# Reading a nanobody interface, one substitution at a time

The target is a bacterial zeta toxin domain-containing protein, possibly shown here as a single domain. Its relatives are best known as the toxin halves of toxin-antitoxin systems.

Target sequence: MPARAPKPRHPTVVVIAGPNGAGKSTAAPYLLKDALGILEFVNADQIAVGLSAYAPETVAFEAGRVMLQRLRTLASARVSFAFESTLASRSFALFLARCKAHGYQVHIYYVALPSAELAAQRVALRVKLGGHNIPPDDIARRFQRSLHNLFVLYLPLADRWRVLDNASGTLTSIASGTAHRTYIEDRDKWLNLQRLGQ

The site is largely helical. One part mixes the small or greasy residues A93, L94, A97 and A101 with the basic residues R90, R98 and K100. Another is mostly hydrophobic, running from F151 to L157, with A179, H180 and T182 nearby.

The binder is a nanobody, numbered sequentially along the chain shown.

Starting binder sequence: QVQLQESGGGLVQPGGSLRLSCAASGSGSSIHLMGWYRQPPGKQREWVATILDEGSTDYADSVKGRFAISRDNAKNTVYLQMNDLKPEDTAVYYCNAGYYGKQSWGQGTQVTVSS

Structure prediction before any mutation:
Amino acid sequence: MPARAPKPRHPTVVVIAGPNGAGKSTAAPYLLKDALGILEFVNADQIAVGLSAYAPETVAFEAGRVMLQRLRTLASARVSFAFESTLASRSFALFLARCKAHGYQVHIYYVALPSAELAAQRVALRVKLGGHNIPPDDIARRFQRSLHNLFVLYLPLADRWRVLDNASGTLTSIASGTAHRTYIEDRDKWLNLQRLGQ
Amino acid sequence: QVQLQESGGGLVQPGGSLRLSCAASGSGSSIHLMGWYRQPPGKQREWVATILDEGSTDYADSVKGRFAISRDNAKNTVYLQMNDLKPEDTAVYYCNAGYYGKQSWGQGTQVTVSS
Repeated sequence: MPARAPKPRHPTVVVIAGPNGAGKSTAAPYLLKDALGILEFVNADQIAVGLSAYAPETVAFEAGRVMLQRLRTLASARVSFAFESTLASRSFALFLARCKAHGYQVHIYYVALPSAELAAQRVALRVKLGGHNIPPDDIARRFQRSLHNLFVLYLPLADRWRVLDNASGTLTSIASGTAHRTYIEDRDKWLNLQRLGQ
Repeated sequence: QVQLQESGGGLVQPGGSLRLSCAASGSGSSIHLMGWYRQPPGKQREWVATILDEGSTDYADSVKGRFAISRDNAKNTVYLQMNDLKPEDTAVYYCNAGYYGKQSWGQGTQVTVSS
């Protein structure tokens, strides 16, 4: 074990994930505060606002395309970076697999909520405070899809991962693991998330 | 728990072809993420190819254009067609499947490319 290496030999990609309304952007600084060498944080919602400040929802697919191109550029440069996504899309799976092939460590932090109903409540509050709106049917669909994809696509790709509950506004750990081991800290919440992602 | 069984390895001359298979059993449900890795003699295990259940694929640069990954979702089986084999392709080839927060690995199948 080379305890003398001052920098990681492998670049790291950190995914801050979770359904809409989970508080990913608020949680990200706390989750990343000890992540050495992260030079870039990429967020598709902020890209969409940059493309159309008045109606960012009208350019969401274009913002996603710009985001993925930016992530590929960072990965080619072997820069350590983080990005935020619901992971409702399957398209990041091959991207992360290729990052691993080029020596990246993949870390996933998933900020979970116990129900799609709470996610919708959180988005509605965000809209009242001037935030970006998402149609309620899309919130429920993306909530289920986000969890499903987490379990079947993204956790298997992670070198390290942690799932955190944010129902109270204070992050508490539900489970963590690697590609080989799962450590469950709150069994009831873990089972609930598994059920919801089916 | 998912069990993976590779087959199709063997000895082949340079320029030859082999087709590896890997069947997944024990899950009762579809495996969404499958792939191949290999471990050359004296080296670390390295990625070869990945395939998703909807058919999207990606390959390591060293095998792109020579290897083709495919799958049969009804059988939960992944294949690796290896063409134009070279001595540096000599390795133990491992099947990998990701399912429900876990990964599983096969025991490996030896591929030897030698005159």

Nobody has measured binding here: the structures and the outcomes both come from a computer model.

In the starting pose, the binder's CDR2 acids D53 and D58 pair with the target's R90 and R98. L33 in CDR1 covers the target's L157, and Y100 in CDR3 lies on F151 and V152. This design is our first template; each candidate is compared with the template of its moment.

## L33T + Q103R

Problem: L33 sits in CDR1 and Q103 in CDR3. With L33T + Q103R, is predicted binding to the target tightened or loosened?

Solution: Loosened, and by a large margin, in the prediction. In the template, L33 covers the target's L157, while Q103 hydrogen-bonds to the backbone of P156 and touches A179. The model cannot place the variant reliably, so no new contacts can be read. Threonine is smaller and more polar than leucine, which probably suits a greasy patch less, but the pair cannot be separated. The template stays.

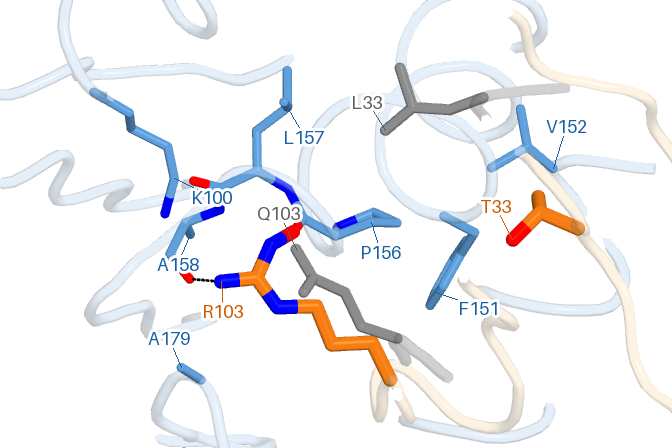
Close-up of L33T and Q103R near the target's V152, P156, L157 and A179, with old side chains gray, new ones orange and target residues blue. These views use one predicted model apiece and draw its polar contacts as dashes; a bond that most other predictions lack is treated as absent in the text.

## H32G

Problem: H32 is in CDR1, beside L33. Does the H32G variant show enhanced predicted affinity over the template?

Solution: Yes, greatly enhanced, by prediction. H32 rests on the target's V152; G32 only grazes V152 and L153. Elsewhere W47 gains contact with H102 and E54 with R90, while D61 loses its salt bridge to the target's R98, G101 its backbone bond to F151, and Q103 its contact with A179. Perhaps removing a bulky, polar ring lets the surfaces settle better. The template now carries G32.

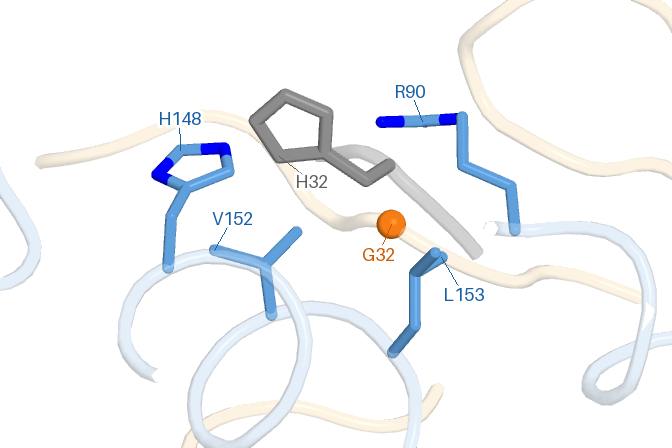
Close-up of H32G near the target's R90, H148, V152 and L153.

## G32D + T57I

Problem: Position 32 receives an acid, and T57, in CDR2, becomes greasy. Were the binder to carry G32D + T57I, how would it be predicted to fare?

Solution: Likely much worse than the template. Both original residues make only light contact, G32 with the target's V152 and L153, T57 with L94. The variant has no trustworthy pose. A charge facing V152 and L153 is a plausible culprit, though T57I may share the blame. The template stays.

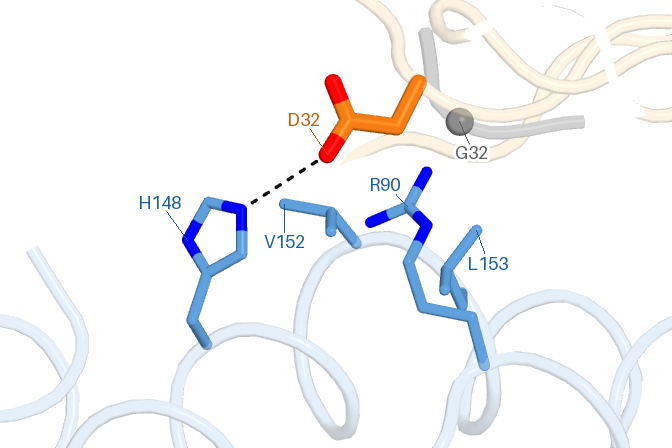
Close-up of G32D near the target's R90, H148, V152 and L153.

## D53I + G101S

Problem: One substitution removes an acid from CDR2; the other adds a small hydroxyl to CDR3. In terms of predicted binding, is D53I + G101S an improvement or a regression?

Solution: Neither; it is expected to perform on par. D53 has a salt bridge with the target's R90, and I53 keeps no steady contact. Meanwhile S101 touches W161 and hydrogen-bonds to T182, where G101 had only light contacts. Gain and loss may offset each other, but the pair cannot show that. The template stays.

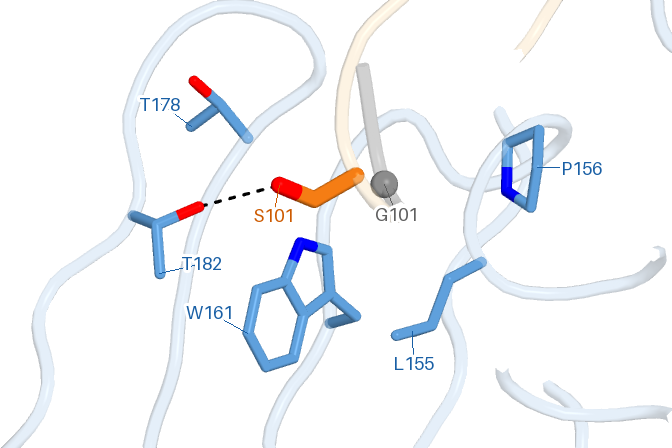
Close-up of G101S near the target's L155, P156, W161, T178 and T182.

## T50A + T57S

Problem: Two CDR2 threonines are trimmed. Would you kindly tell me whether T50A + T57S is a gain or a loss for predicted binding?

Solution: Seemingly a loss, and a large one. T50 rests firmly on the target's L94, whereas A50 only brushes it; position 57 touches L94 lightly either way. D61 gains a salt bridge with the target's R98, but W47 loses H102, L52 loses A93 and E54 loses R90. Alanine's smaller side chain probably covers L94 less well. The template stays.

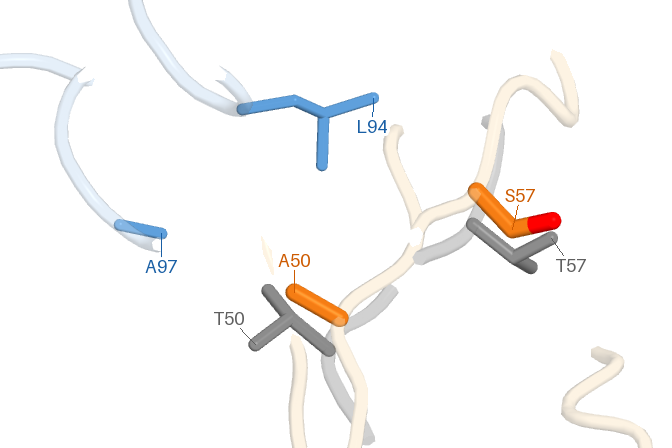
Close-up of T50A and T57S near the target's L94 and A97.

## L33S + D58M

Problem: CDR1 loses a greasy residue and CDR2 loses an acid. Rate L33S + D58M for predicted binding: helps, hurts, or neutral?

Solution: Hurts, badly, according to the model. L33 covers the target's L157, and D58 forms a salt bridge with its R98. The variant cannot be posed with confidence. Methionine carries no charge to answer an arginine, a likely handicap, but L33S may matter just as much. The template stays.

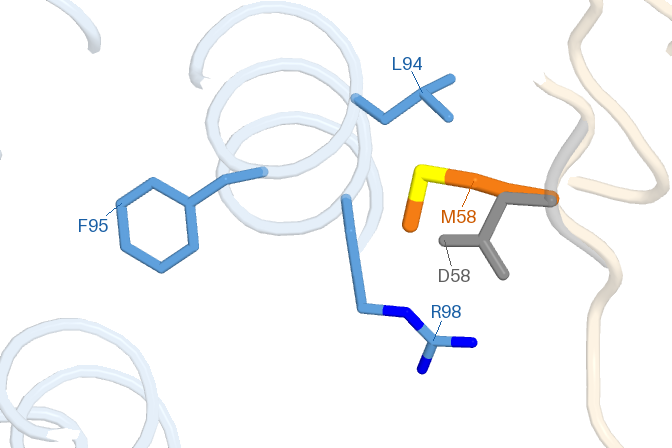
Close-up of D58M near the target's L94, F95 and R98, with the variant laid onto the earlier design's pose.

## G98L + Y99W

Problem: Two neighbors in CDR3 grow larger. With G98L + Y99W, is predicted binding tightened or loosened?

Solution: Loosened, heavily, by the look of the prediction. L98 does gain contact with the target's P156 and L157, and Y100 gains V152; position 99 still only skims P156. But L33 loses L157, L52 loses A93 and E54 loses R90. The added bulk may disturb the fit elsewhere: new local contact need not mean a better interface. The template stays.

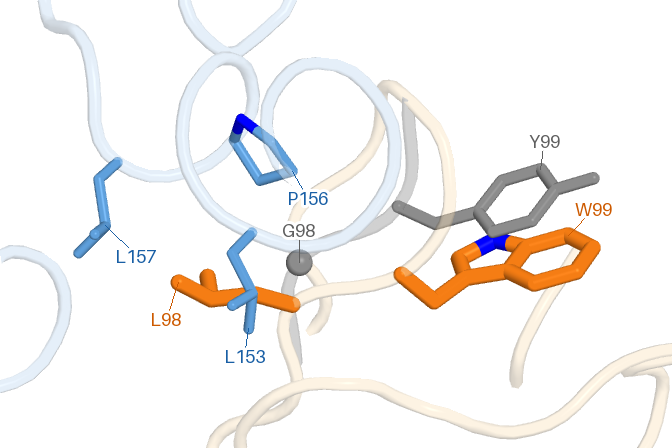
Close-up of G98L and Y99W near the target's L153, P156 and L157.

## S56Y

Problem: A small CDR2 serine becomes a large aromatic residue, with nothing else altered. Does the S56Y variant show enhanced predicted affinity?

Solution: No, strongly diminished in the model. Yet S56 and Y56 alike make only slight contact with the target's L94, and no other contact change appears. The contacts do not explain the drop; all we can say is that this substitution alone carries it. The template stays.

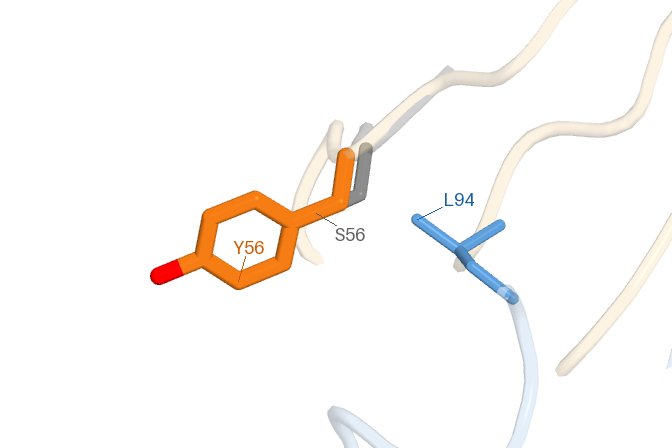
Close-up of S56Y near the target's L94.

## Y99F

Problem: In CDR3, a tyrosine loses only its hydroxyl. Were the binder to carry Y99F, how would it be predicted to fare?

Solution: Likely on par with the template. Y99 grazes the target's P156, and F99 does the same. The hydroxyl makes no recorded contact, so its removal would be expected to matter little. The template stays.

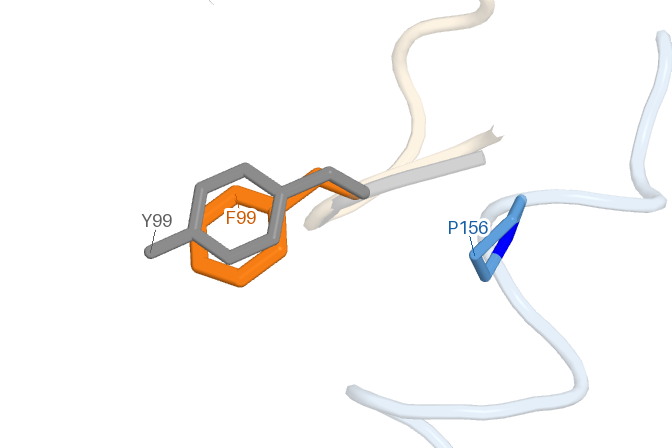
Close-up of Y99F near the target's P156.

## D58N + Y100D

Problem: CDR2 gives up an acid while CDR3 swaps an aromatic residue for one. In terms of predicted binding, is D58N + Y100D an improvement or a regression?

Solution: A regression, and a large one, in the prediction. N58 rests on the target's L94 but loses the salt bridge with R98. Y100 lies on F151 and Q194; D100 merely brushes F151. W47 also loses H102. New contacts appear, from L33 to L153, D61 to the target's R98 and G101 to the backbone of F151, without rescuing the candidate. A small charged residue probably replaces an aromatic ring poorly against F151. The template stays.

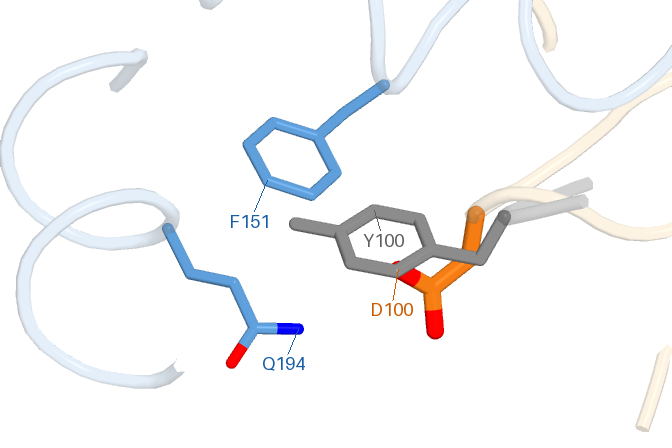
Close-up of Y100D near the target's F151 and Q194.

## E54L + S56R

Problem: CDR2 loses one negative charge and gains a positive one. Would you kindly judge whether E54L + S56R is a gain or a loss for predicted binding?

Solution: Seemingly a loss, plain rather than drastic. L54 still lies against the target's R90, as E54 does, and R56 even adds a hydrogen bond to S91 and firmer contact with L94. The local contacts look richer, so charge is the likelier reason: this variant is less acidic beside a basic target patch. The template stays.

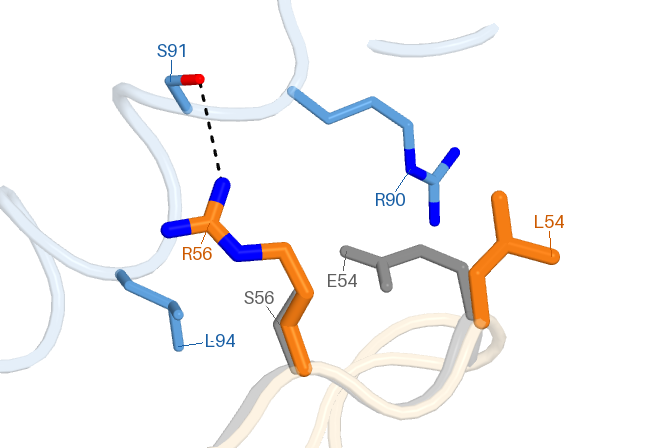
Close-up of E54L and S56R near the target's R90, S91 and L94.

## G98S + Y100K

Problem: CDR3 gains a small polar residue and trades an aromatic one for a positive charge. Rate G98S + Y100K for predicted binding: helps, hurts, or neutral?

Solution: Hurts, severely, in the model. S98 makes better contact with the target's P156 than G98 does, and D61 gains a salt bridge with the target's R98. But K100 only skims F151, where Y100 had lain on both F151 and Q194. Losing the aromatic ring is a reasonable suspect, though G98S is not cleared. The template stays.

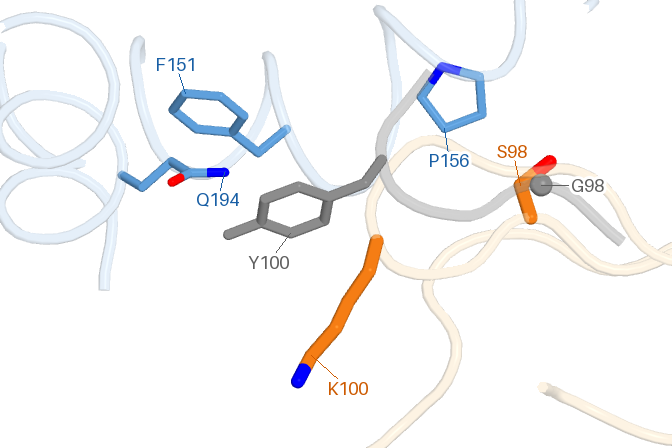
Close-up of G98S and Y100K near the target's F151, P156 and Q194.

## L33I + D58S

Problem: CDR1 swaps one greasy residue for another; CDR2 swaps an acid for a small neutral residue. With L33I + D58S, is predicted binding tightened or loosened?

Solution: Loosened, by a wide margin, in the prediction. I33 touches the target's L153, P156 and L157, more than L33 does. S58 rests on L94 but gives up the salt bridge with R98, while W47 loses H102 and E54 loses R90. The missing charge pair is the likelier weakness, though the pairing leaves doubt. The template stays.

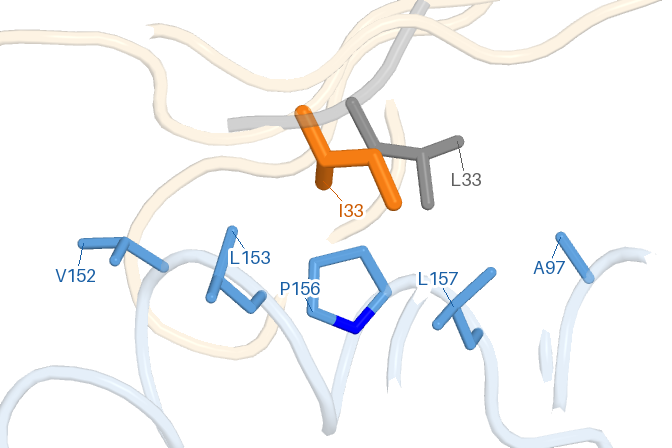
Close-up of L33I near the target's A97, V152, L153, P156 and L157.

## E54D + G98R

Problem: CDR2 keeps its acid but shortens it, and CDR3 gains a positive charge. Does the E54D + G98R variant show enhanced predicted affinity?

Solution: Yes, plainly enhanced, by prediction. D54 keeps contact with the target's R90 and adds a salt bridge. The binder's R98 sits near the target's K100, a pairing of like charges, and loses nothing but light contact with P156. L33 gains L153; Y100 loses Q194, and Q103 its bond to the backbone of P156. The new salt bridge is a plausible benefit, but the share of each substitution is unknown. The template now carries G32, D54 and R98.

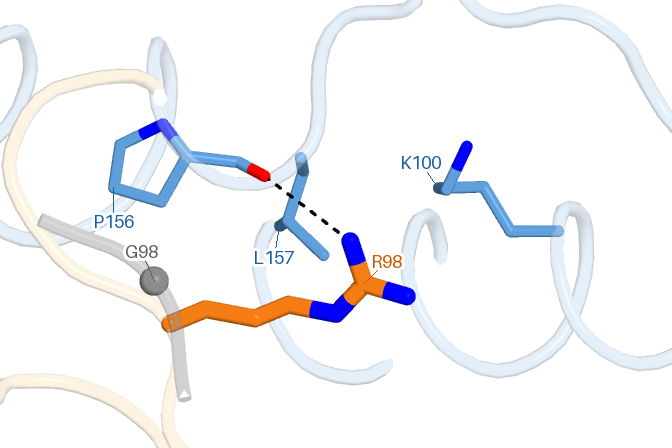
Close-up of G98R near the target's K100, P156 and L157.

## G32W + L33F

Problem: Two neighbors in CDR1 become large aromatics. Were the binder to carry G32W + L33F, how would it be predicted to fare?

Solution: Likely far worse than the template. G32 lies lightly by the target's V152 and L153, and L33 covers L153 and L157. The variant yields no dependable pose. Too much bulk is a fair inference, but which ring does the harm is unresolved. The template stays.

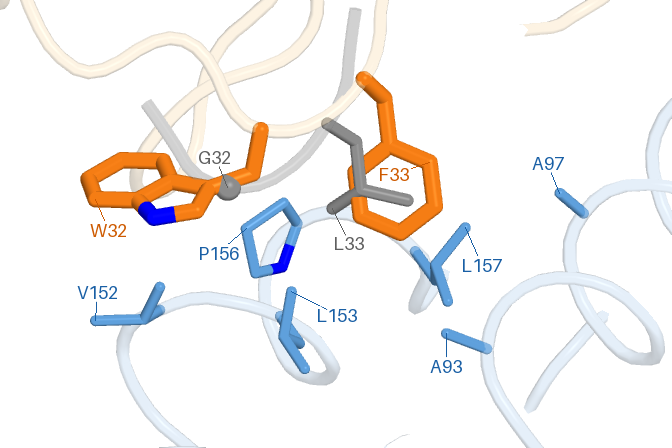
Close-up of G32W and L33F near the target's V152, L153, P156 and L157.

## G32N + Y59L

Problem: Position 32 receives a polar amide, and Y59, at the end of CDR2, loses its aromatic ring. In terms of predicted binding, is G32N + Y59L an improvement or a regression?

Solution: A regression, and a large one, in the model. N32 gains contact with the target's V152 and a hydrogen bond to its backbone. Position 59 keeps its own backbone's bond to the target's R98, but L33 loses L153. The extra bond does not pay off, and the contacts do not fully say why. The template stays.

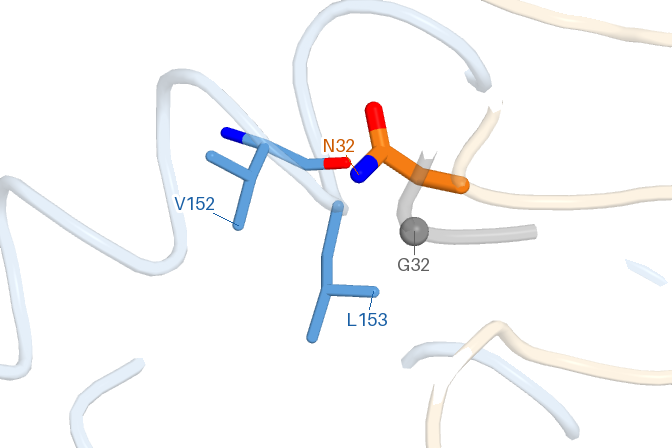
Close-up of G32N near the target's V152 and L153.

## G101S + K102G

Problem: Two CDR3 neighbors change, one gaining a hydroxyl, the other losing a long charged chain. Would you kindly say whether G101S + K102G is a gain or a loss for predicted binding?

Solution: Seemingly a gain, and a plain one. S101 lightly touches the target's A179, H180 and T182, where G101 reached only A179. Position 102 grazes A179 before and after, and L33 gains P156. Removing a positive charge near a basic target may help, but these modest contact changes do not settle it. The template takes both substitutions.

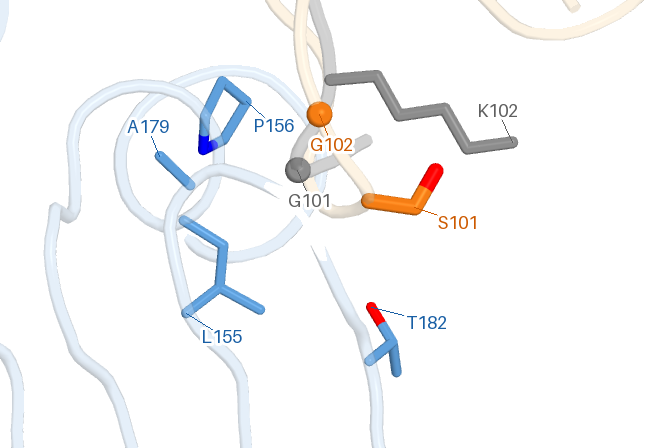
Close-up of G101S and K102G near the target's L155, P156, A179 and T182.

## The best design

The last template is the best overall, predicted to be far better than the start. It carries H32G + E54D + G98R + G101S + K102G.

Best binder sequence: QVQLQESGGGLVQPGGSLRLSCAASGSGSSIGLMGWYRQPPGKQREWVATILDDGSTDYADSVKGRFAISRDNAKNTVYLQMNDLKPEDTAVYYCNARYYSGQSWGQGTQVTVSS

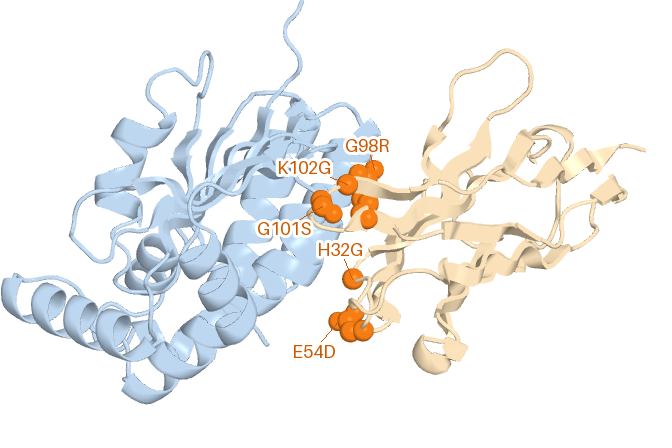
The whole final complex, with the target pale blue, the binder pale orange and the side chains that differ from the start as orange spheres.

## What this target wants from a binder

The predictions favor acids in CDR2 facing the target's arginines. D58 pairs with R98, and all three replacements fared far worse, though always with a partner substitution. D54 pairs with R90, as does D53; yet D53I + G101S broke even, so D53 may be less critical.

They favor glycine at 32: H32G alone helped greatly, while aspartate, tryptophan and asparagine came with large losses in paired candidates. Next door, leucine at 33 covers L153, P156 and L157. Threonine, serine, isoleucine and phenylalanine all accompanied large losses, again never alone.

T50 and L52 cover L94, and T50 is best left untrimmed, with the caution that T50A was tested beside T57S. Keep 56 small, since S56Y alone did great harm.

In CDR3, keep the aromatic Y100, which in the final pose meets L155 and W190 and hydrogen-bonds to Q194; both charged replacements came with heavy losses. Position 99 tolerates phenylalanine. Arginine at 98, serine at 101 and glycine at 102 belong to successful pairs, but their separate worth is unproven.

Above all, avoid judging a substitution by its new contacts alone. Several candidates gained them and were still predicted to bind worse.